A tryptophan on a β-strand, with a phenylalanine and several charged side chains nearby, marks the binding site on this target, an MmcQ/YjbR family DNA-binding protein (possibly one domain of it) from a Verrucomicrobiales bacterium. The binder is a helical miniprotein of 72 residues. None of these designs has been made or tested, and all structures and binding effects are computed.

Target sequence: MVDSKPVQFIRGTATALPEVEEGSVCNKTAFKAGKKNFLFLGSDGEGYDVKLKLQESLEEAAEFSTGQGESINVGSNGWVDLEFSHDKSLPQPVLVRWIRESYQLLVPRKLHSKLEGN

Starting binder: QRRLDDDDLTDAERAAQYRRAMRRFMARLRAYGPRIAREFLRRYGGALRQSARGNNVDILDMLDHELDKLAQ

Computed backbone of the complex, before any changes:
């Protein structure tokens, strides 16, 4: 197994969204749709990191900026960094909401209708 | 099947938007001084070029976040 369970979950959540393709930016996996990157995922032996963009959930993200082996950085322009040991994760419902939010913010609206209309 | 009439910007408008964003980004990069600028370009120069080739304001926006982190 190459991916840890949290990494497998994040990858699976991202790729389940409409029209998602994987690419690479800065040697990290970049998930994109409609030529817009909405999630960046890195992983090594010590842990994993996620970058995504939030708007509605920014205040929630700021409340998670604590804990050993966990790091959450909320940027001034809405980008949020998560850095976690492989044995740590945000609650899965939170990850699903944040990944979906980043997709909705960055991916063209016309792709959203395919997500919700069918 | 996406509807083509849902796009907000033409190709020209997208390119102009990117050029404005890139000018602001470069001004900020220079303002942090040569030490920060050199390190940023070492880490993210490839991504910066990638954003320029596609007029990808999303990549540039993420890189602006990375610049803020580096300068902290």
């Amino acid at each position: 197994m190459v991916d840890s369970k949290p990494v497998q979950f994040i990858r699976g959540t991202a790729t389940a969204l409409p029209e998602v393709e994987e690419g690479s930016v800065c040697n990290k996996t970049a998930f994109k749709a409609g030529k817009k990157n909405f999630l960046f995922l890195g992983s090594d032996g010590e842990g994993y990191d996620v970058k995504l963009k939030l708007q509605e959930s920014l205040e929630e993200a700021a409340e998670f900026s604590t804990g050993q082996g966990e790091s959450i950085n909320v940027g001034s322009n809405g980008w949020v960094d998560l850095e976690f040991s492989h044995d740590k994760s945000l609650p899965q419902p939170v990850l699903v909401r944040w990944i979906r939010e980043s997709y909705q913010l960055l991916v063209p609206r016309k792709l959203h209708s395919k997500l919700e209309g069918n | 099947q996406r509807r083509l009439d849902d796009d907000d910007l033409t190709d020209a408008e997208r390119a102009a938007q990117y050029r404005r964003a890139m000018r602001r980004f470069m001004a900020r990069l220079r303002a942090y001084g040569p030490r920060i600028a050199r390190e940023f370009l070492r880490r993210y120069g490839g991504a910066l070029r990638q954003s320029a080739r596609g007029n990808n304001v999303d990549i540039l926006d993420m890189l602006d976040h990375e610049l803020d982190k580096l300068a902290q």

Each variant is built on and compared with the reference, the best design so far. Substitutions are always in the binder, and the residues they contact belong to the target.

## Variant 1

Q: Q50, in helix 2, hydrogen-bonds to the backbone of S24, and K69, in helix 3, forms a salt bridge with D81. What does Q50R+K69A do?

A: Predicted affinity decreases sharply, and no reliable complex emerges. Losing polar anchors on both helices may be responsible, but the two effects cannot be separated.

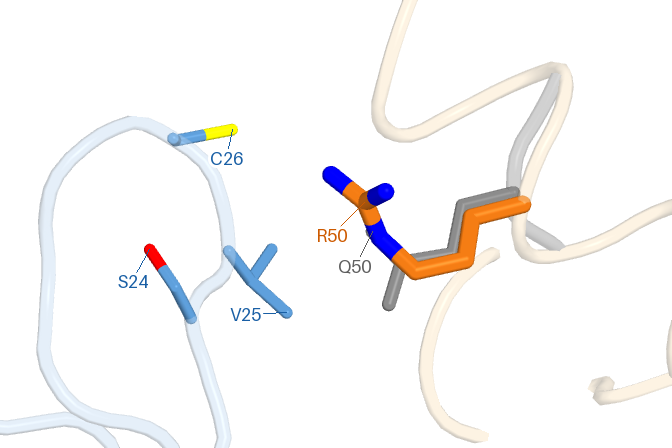
Q50R near target S24, V25 and C26, with the old side chain gray, the new one orange and target residues blue. The close-ups each come from a single predicted structure, whose polar contacts are dashed; the text follows the consensus of the predictions, so the two can differ.

## Variant 2

Q: In helix 3, I59 rests against N37, while M62 lies against F40, K51 and W79. How does I59A+M62I fare?

A: It is predicted to bind much more weakly, with no dependable placement. Alanine is smaller than isoleucine, and isoleucine lacks methionine's reach, so either could leave a gap.

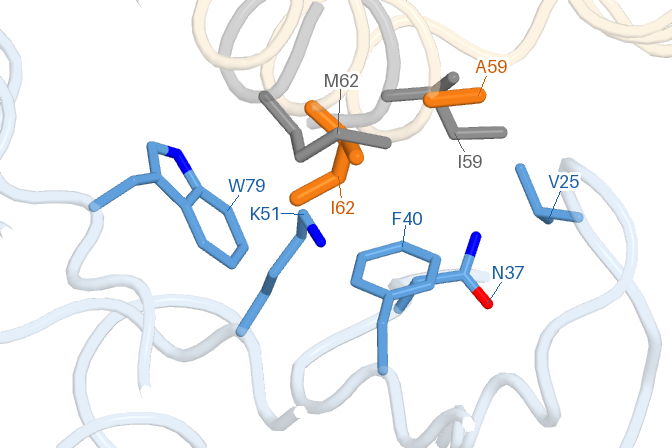
I59A+M62I with target V25, N37, F40, K51 and W79.

## Variant 3

Q: In helix 3, D61 pairs with K53 and hydrogen-bonds to N77 and W79, and E66 pairs with K51. What follows from D61A+E66D?

A: Predicted binding is reduced. D66 keeps its salt bridge, whereas A61 only rests on W79. The loss of D61's polar contacts is the likelier cause, though it is not isolated.

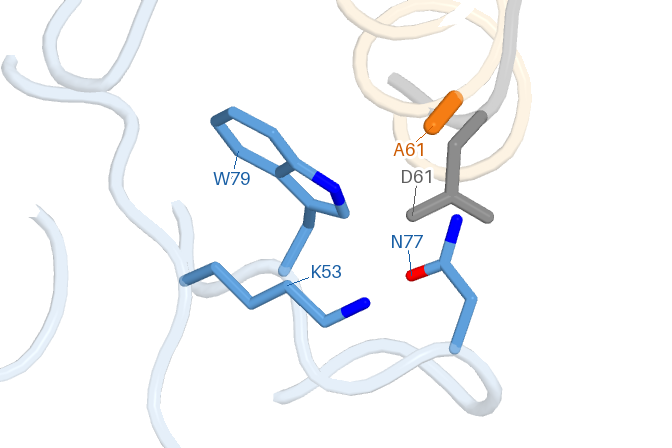
D61A with target K53, N77 and W79.

## Variant 4

Q: M62 contacts F40, K51 and W79. One turn along, H65 lies against W79 and hydrogen-bonds to D81. What is the effect of M62L+H65D?

A: The pair is predicted to be severely damaging, and the binding mode becomes uncertain. An aspartate could repel D81, and leucine may fit poorly in methionine's place.

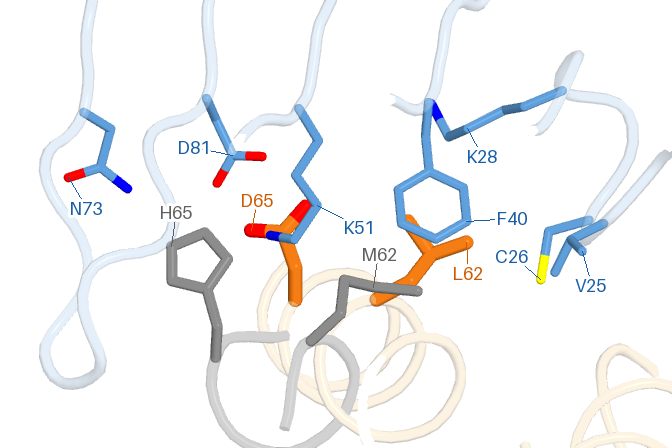
M62L+H65D among target residues including F40, K51 and D81.

## Variant 5

Q: R49, in helix 2, has no lasting contact with the target, and D64, in helix 3, only grazes N77. What does R49I+D64E do?

A: Predicted affinity increases, and this becomes the reference. I49 still makes no stable contact and E64 still grazes N77, so contacts do not explain the gain. Glutamate does generally suit a helix better than aspartate.

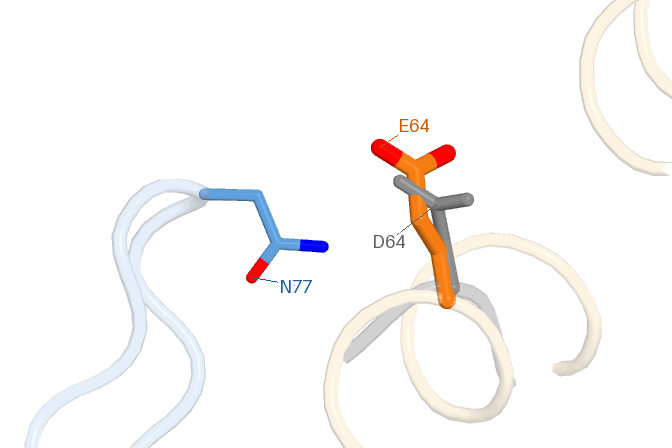
D64E beside target N77.

## Variant 6

Q: D61 makes polar contacts with K53, N77 and W79, and M62 sits against F40, K51 and W79. How does D61V+M62D compare?

A: Predicted binding is greatly reduced, and the complex cannot be modelled reliably. The pair probably mismatches both surroundings, putting a hydrocarbon among polar partners and a charge against aromatic rings.

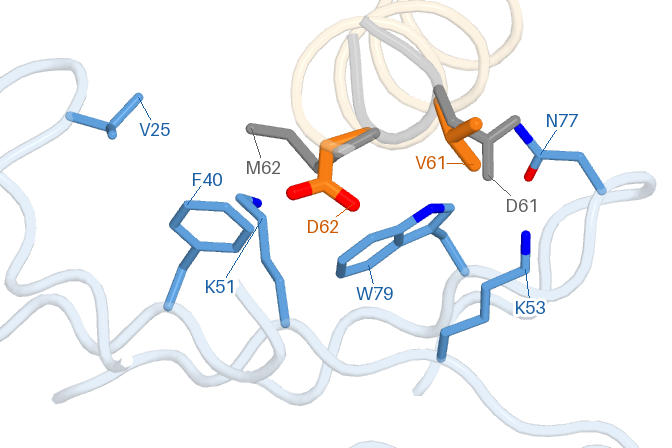
D61V+M62D overlaid on the earlier pose, with target F40, K51, K53, N77 and W79.

## Variant 7

Q: K69 forms a salt bridge with D81 and touches N73, but also lies near the positive K51. What does K69A do alone?

A: It is predicted to bind more weakly. A69 just brushes N73, which suggests that the salt bridge is worth more than relief from repulsion by K51.

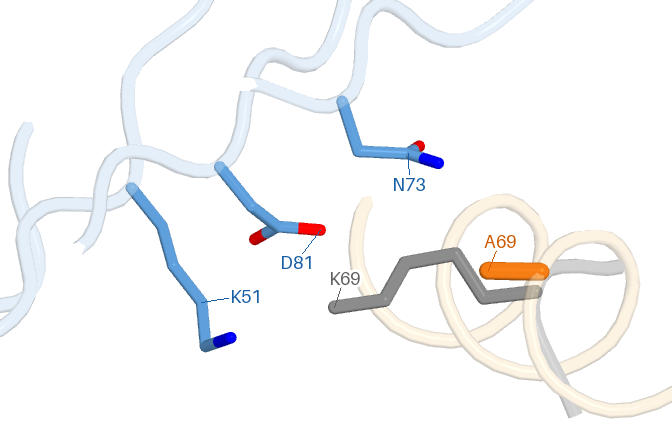
K69A with target K51, N73 and D81.

## Variant 8

Q: Y44, in helix 2, makes marginal contact with C26, and H65 lies on W79 while hydrogen-bonding to D81. What comes of Y44W+H65F?

A: The pair is predicted to be advantageous, and both substitutions enter the reference. W44 settles against C26 and K51, while F65 spreads over N73, G75, W79, V80 and D81. Broader nonpolar contact plausibly outweighs the lost hydrogen bond, though neither substitution can be credited alone.

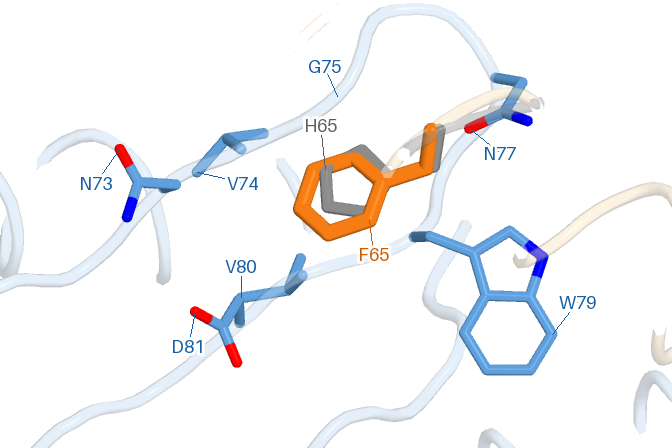
H65F with target N73, G75, W79, V80 and D81.

## Variant 9

Q: F65 covers N73, G75, W79, V80 and D81. What happens with F65W?

A: Predicted affinity decreases steeply. W65 reaches V74 but leaves V80 and D81, and binder I59 loses N37. The larger ring seems too bulky to sit where phenylalanine does.

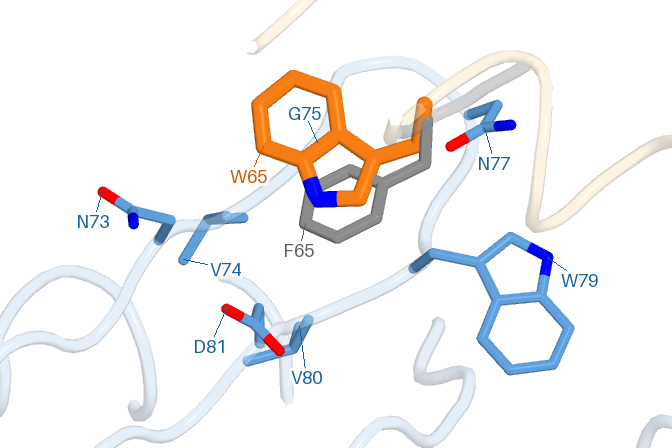
F65W with target N73, V74, G75, W79, V80 and D81.

## Variant 10

Q: M62 nestles against F40, K51 and W79, and E66 forms a salt bridge with K51. How does M62T+E66Y fare?

A: This variant is predicted to bind far more weakly, and its position on the target is unresolved. Short, polar threonine is unlikely to fill methionine's space, and tyrosine cannot supply glutamate's charge.

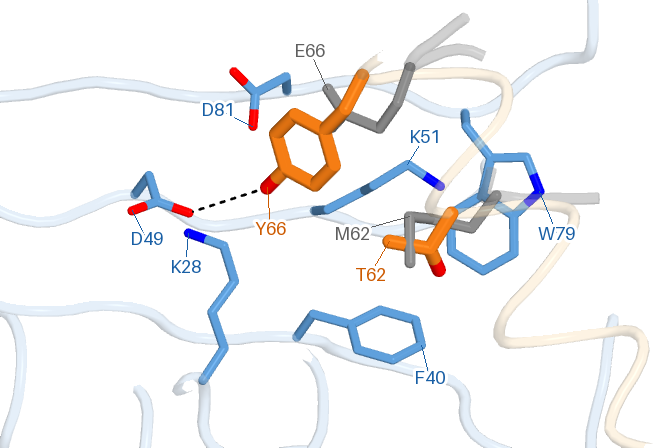
M62T+E66Y with target K28, F40, K51 and W79.

## Variant 11

Q: F65 lies across W79, V80 and D81 and extends to N73 and G75. What does F65L do?

A: Predicted binding is improved, so L65 joins the reference. It contacts K51, W79 and D81, and the binder shifts. Binder D58 gains W79 and I59 gains V25 and F40, while D61's salt bridge with K53 is among the contacts lost. A compact nonpolar side chain may let helix 3 seat better as a whole.

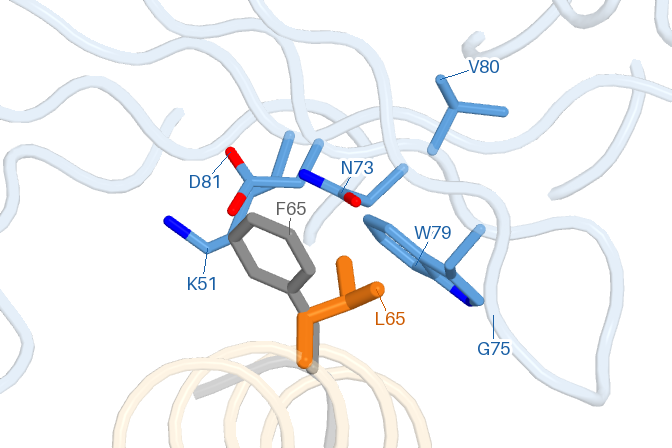
F65L, with the old binder overlaid on the new pose, near target K51, W79 and D81.

## Variant 12

Q: M62 now rests on V25, F40 and K51. What is the effect of M62L alone?

A: It is predicted to be highly damaging. L62 keeps those partners and adds K28, but binder Q50, I59 and L65 lose their packing against V25, F40 and W79, respectively. A branched side chain appears to unseat neighbours that flexible methionine accommodates.

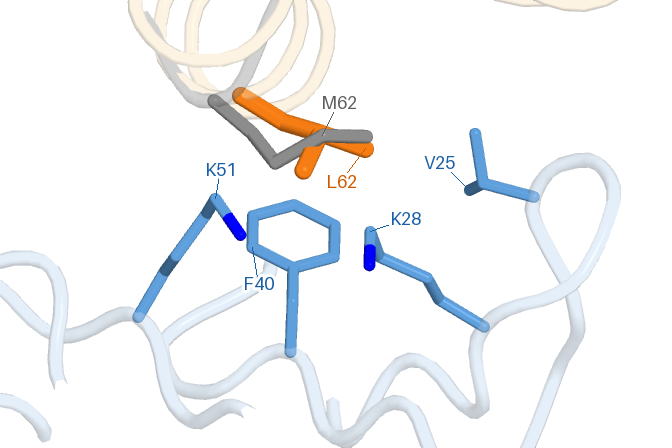
M62L with target V25, K28, F40 and K51.

## Variant 13

Q: D58, in helix 3, hydrogen-bonds to the backbone and side chain of N37 and touches W79. K69 pairs with D81 and E83. What follows from D58Y+K69H?

A: Predicted affinity decreases. Y58 lies against K36, N37, W79 and L106 without aspartate's hydrogen bonds, and H69 trades the salt bridges for a hydrogen bond to E83. The added bulk apparently does not repay these polar losses.

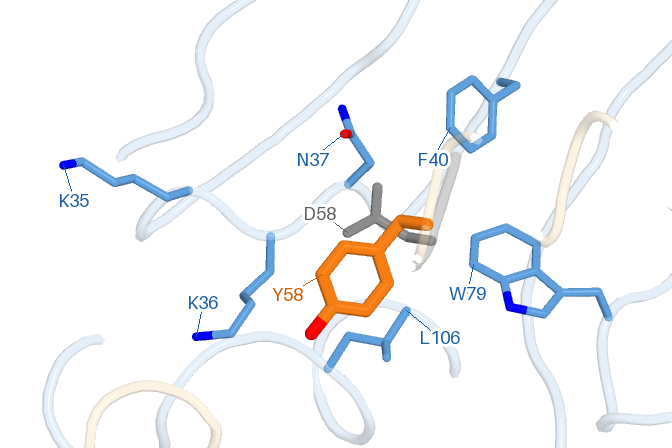
D58Y with target K36, N37, W79 and L106.

## Variant 14

Q: D5, in a loop near the binder's N-terminus, makes no persistent contact, while E66 bridges K28 and K51 close to the acidic D49. How does D5I+E66N compare?

A: The variant is predicted to bind more weakly. I5 stays free of the target, and N66 scarcely reaches K51. The missing salt bridges are the probable cause, although the loop substitution may contribute.

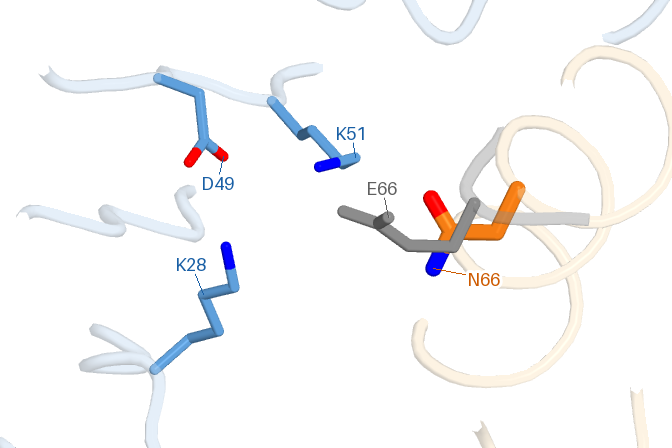
E66N with target K28, D49 and K51.

## Variant 15

Q: M62 contacts V25, F40 and K51, and E66 pairs with K28 and K51. What does M62Y+E66T do?

A: Predicted binding is strongly reduced. Y62 exchanges V25 for K28, and T66 only skims K51. An ill-fitting ring and the lost negative charge could both matter.

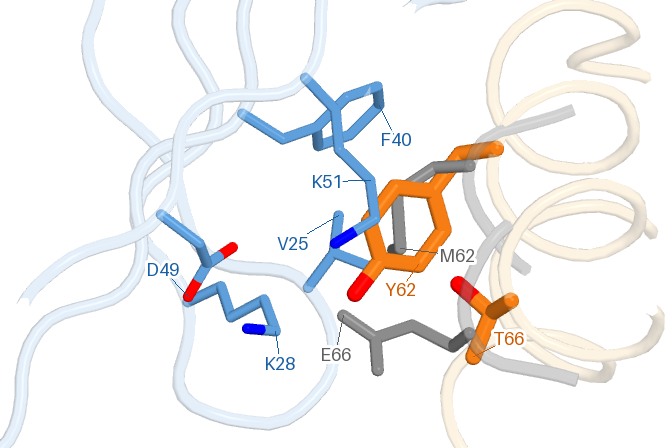
M62Y+E66T with target V25, K28, F40, D49 and K51.

## Variant 16

Q: D7, in the N-terminal loop, touches P108. Q50 hydrogen-bonds to the S24 backbone and rests on V25. What comes of D7I+Q50L?

A: There is a large decrease in predicted affinity. I7 loses P108, and L50 keeps V25 but cannot hydrogen-bond to S24. The binder moves, and D58 and D61 lose their packing and hydrogen bond with W79, respectively. Glutamine may help hold the binder in register, though its role is not isolated.

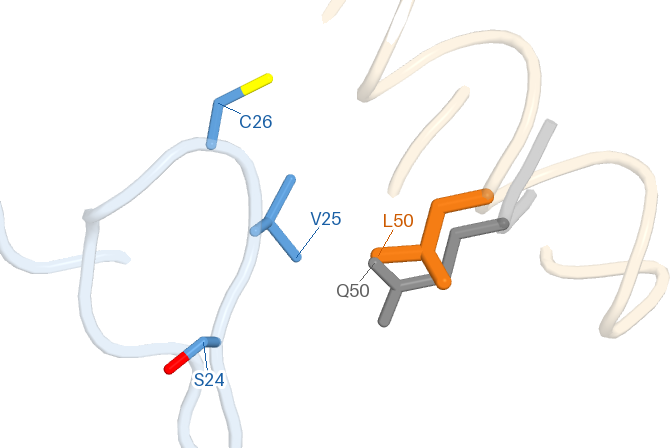
Q50L with target S24, V25 and C26.

## Variant 17

Q: K69 forms salt bridges with D81 and E83, with the positive K28 and K51 nearby. How does K69V fare?

A: The substitution is predicted to be damaging. V69 touches N73 instead, and binder D61 loses its hydrogen bond to W79. As with alanine, the result suggests that this position benefits from a long, positive side chain.

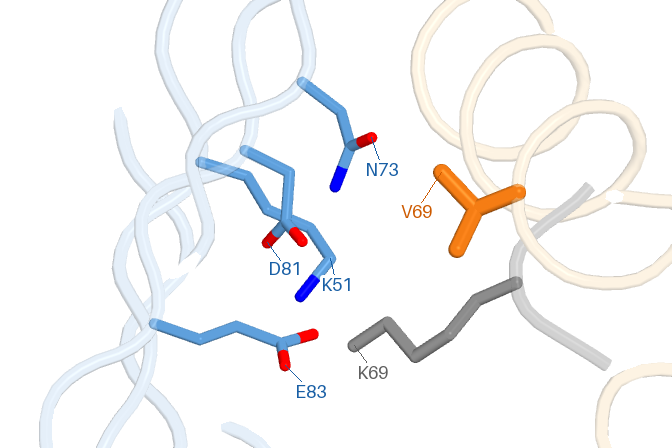
K69V with target K51, N73, D81 and E83.

## Variant 18

Q: Binder D7 rests against P108 at the edge of the site. What does D7Y do?

A: Predicted binding is essentially unchanged, and the reference stays as it is. Y7 keeps P108 and adds a hydrogen bond to R109. A peripheral bond probably gains little over hydrogen bonding to water.

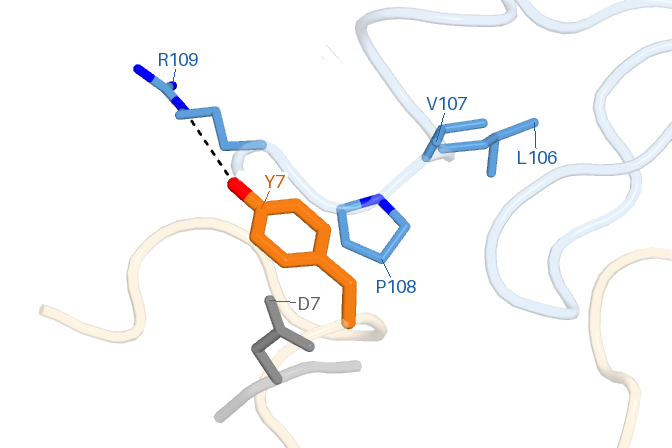
D7Y, with the old binder overlaid on the new pose, near target P108 and R109.

## What the target wants

The best design is variant 11, which differs from the start by Y44W+R49I+D64E+H65L. It is predicted to bind much more tightly than the starting binder, with a confidently modelled interface.

Final binder: QRRLDDDDLTDAERAAQYRRAMRRFMARLRAYGPRIAREFLRRWGGALIQSARGNNVDILDMLELELDKLAQ

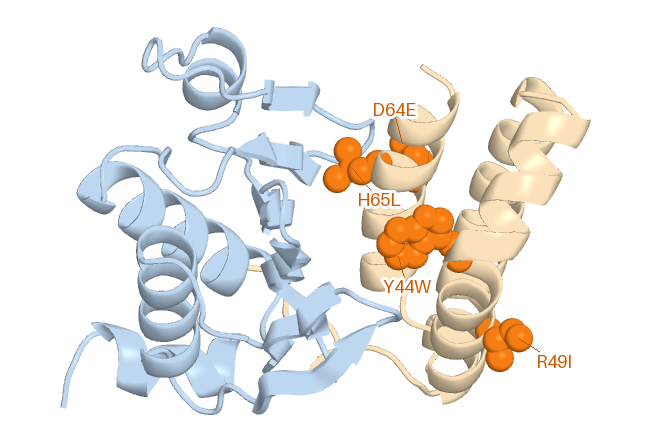
The whole final complex, with the target pale blue, the binder pale orange and side chains that differ from the start as orange spheres.

The predictions favor a nonpolar centre on helix 3, with binder I59, M62 and L65 covering target V25, F40, K51 and W79. Methionine is preferred at 62, where every variant carrying a replacement fares far worse, although only leucine is tried alone. At 65, leucine is favored over phenylalanine, and phenylalanine over tryptophan.

Around that centre, the predictions favor matched polar partners. Binder K69 pairs with target D81 and E83, a preference supported by single substitutions. Evidence from paired substitutions supports keeping E66 for target K28 and K51, D58 for N37, D61 for N77 and W79, and Q50 for the S24 backbone. The favored design also has W44 against target C26 and K28, E64 hydrogen-bonded to S76, and I49, though their separate contributions are unknown.

The changes to avoid, on these predictions, are branched, polar or aromatic replacements at 62, excess bulk at 65, and removal of the surrounding charges and hydrogen bonds. Additional contacts are not enough to improve predicted binding, especially when they lie at the periphery or cost neighbouring residues their own.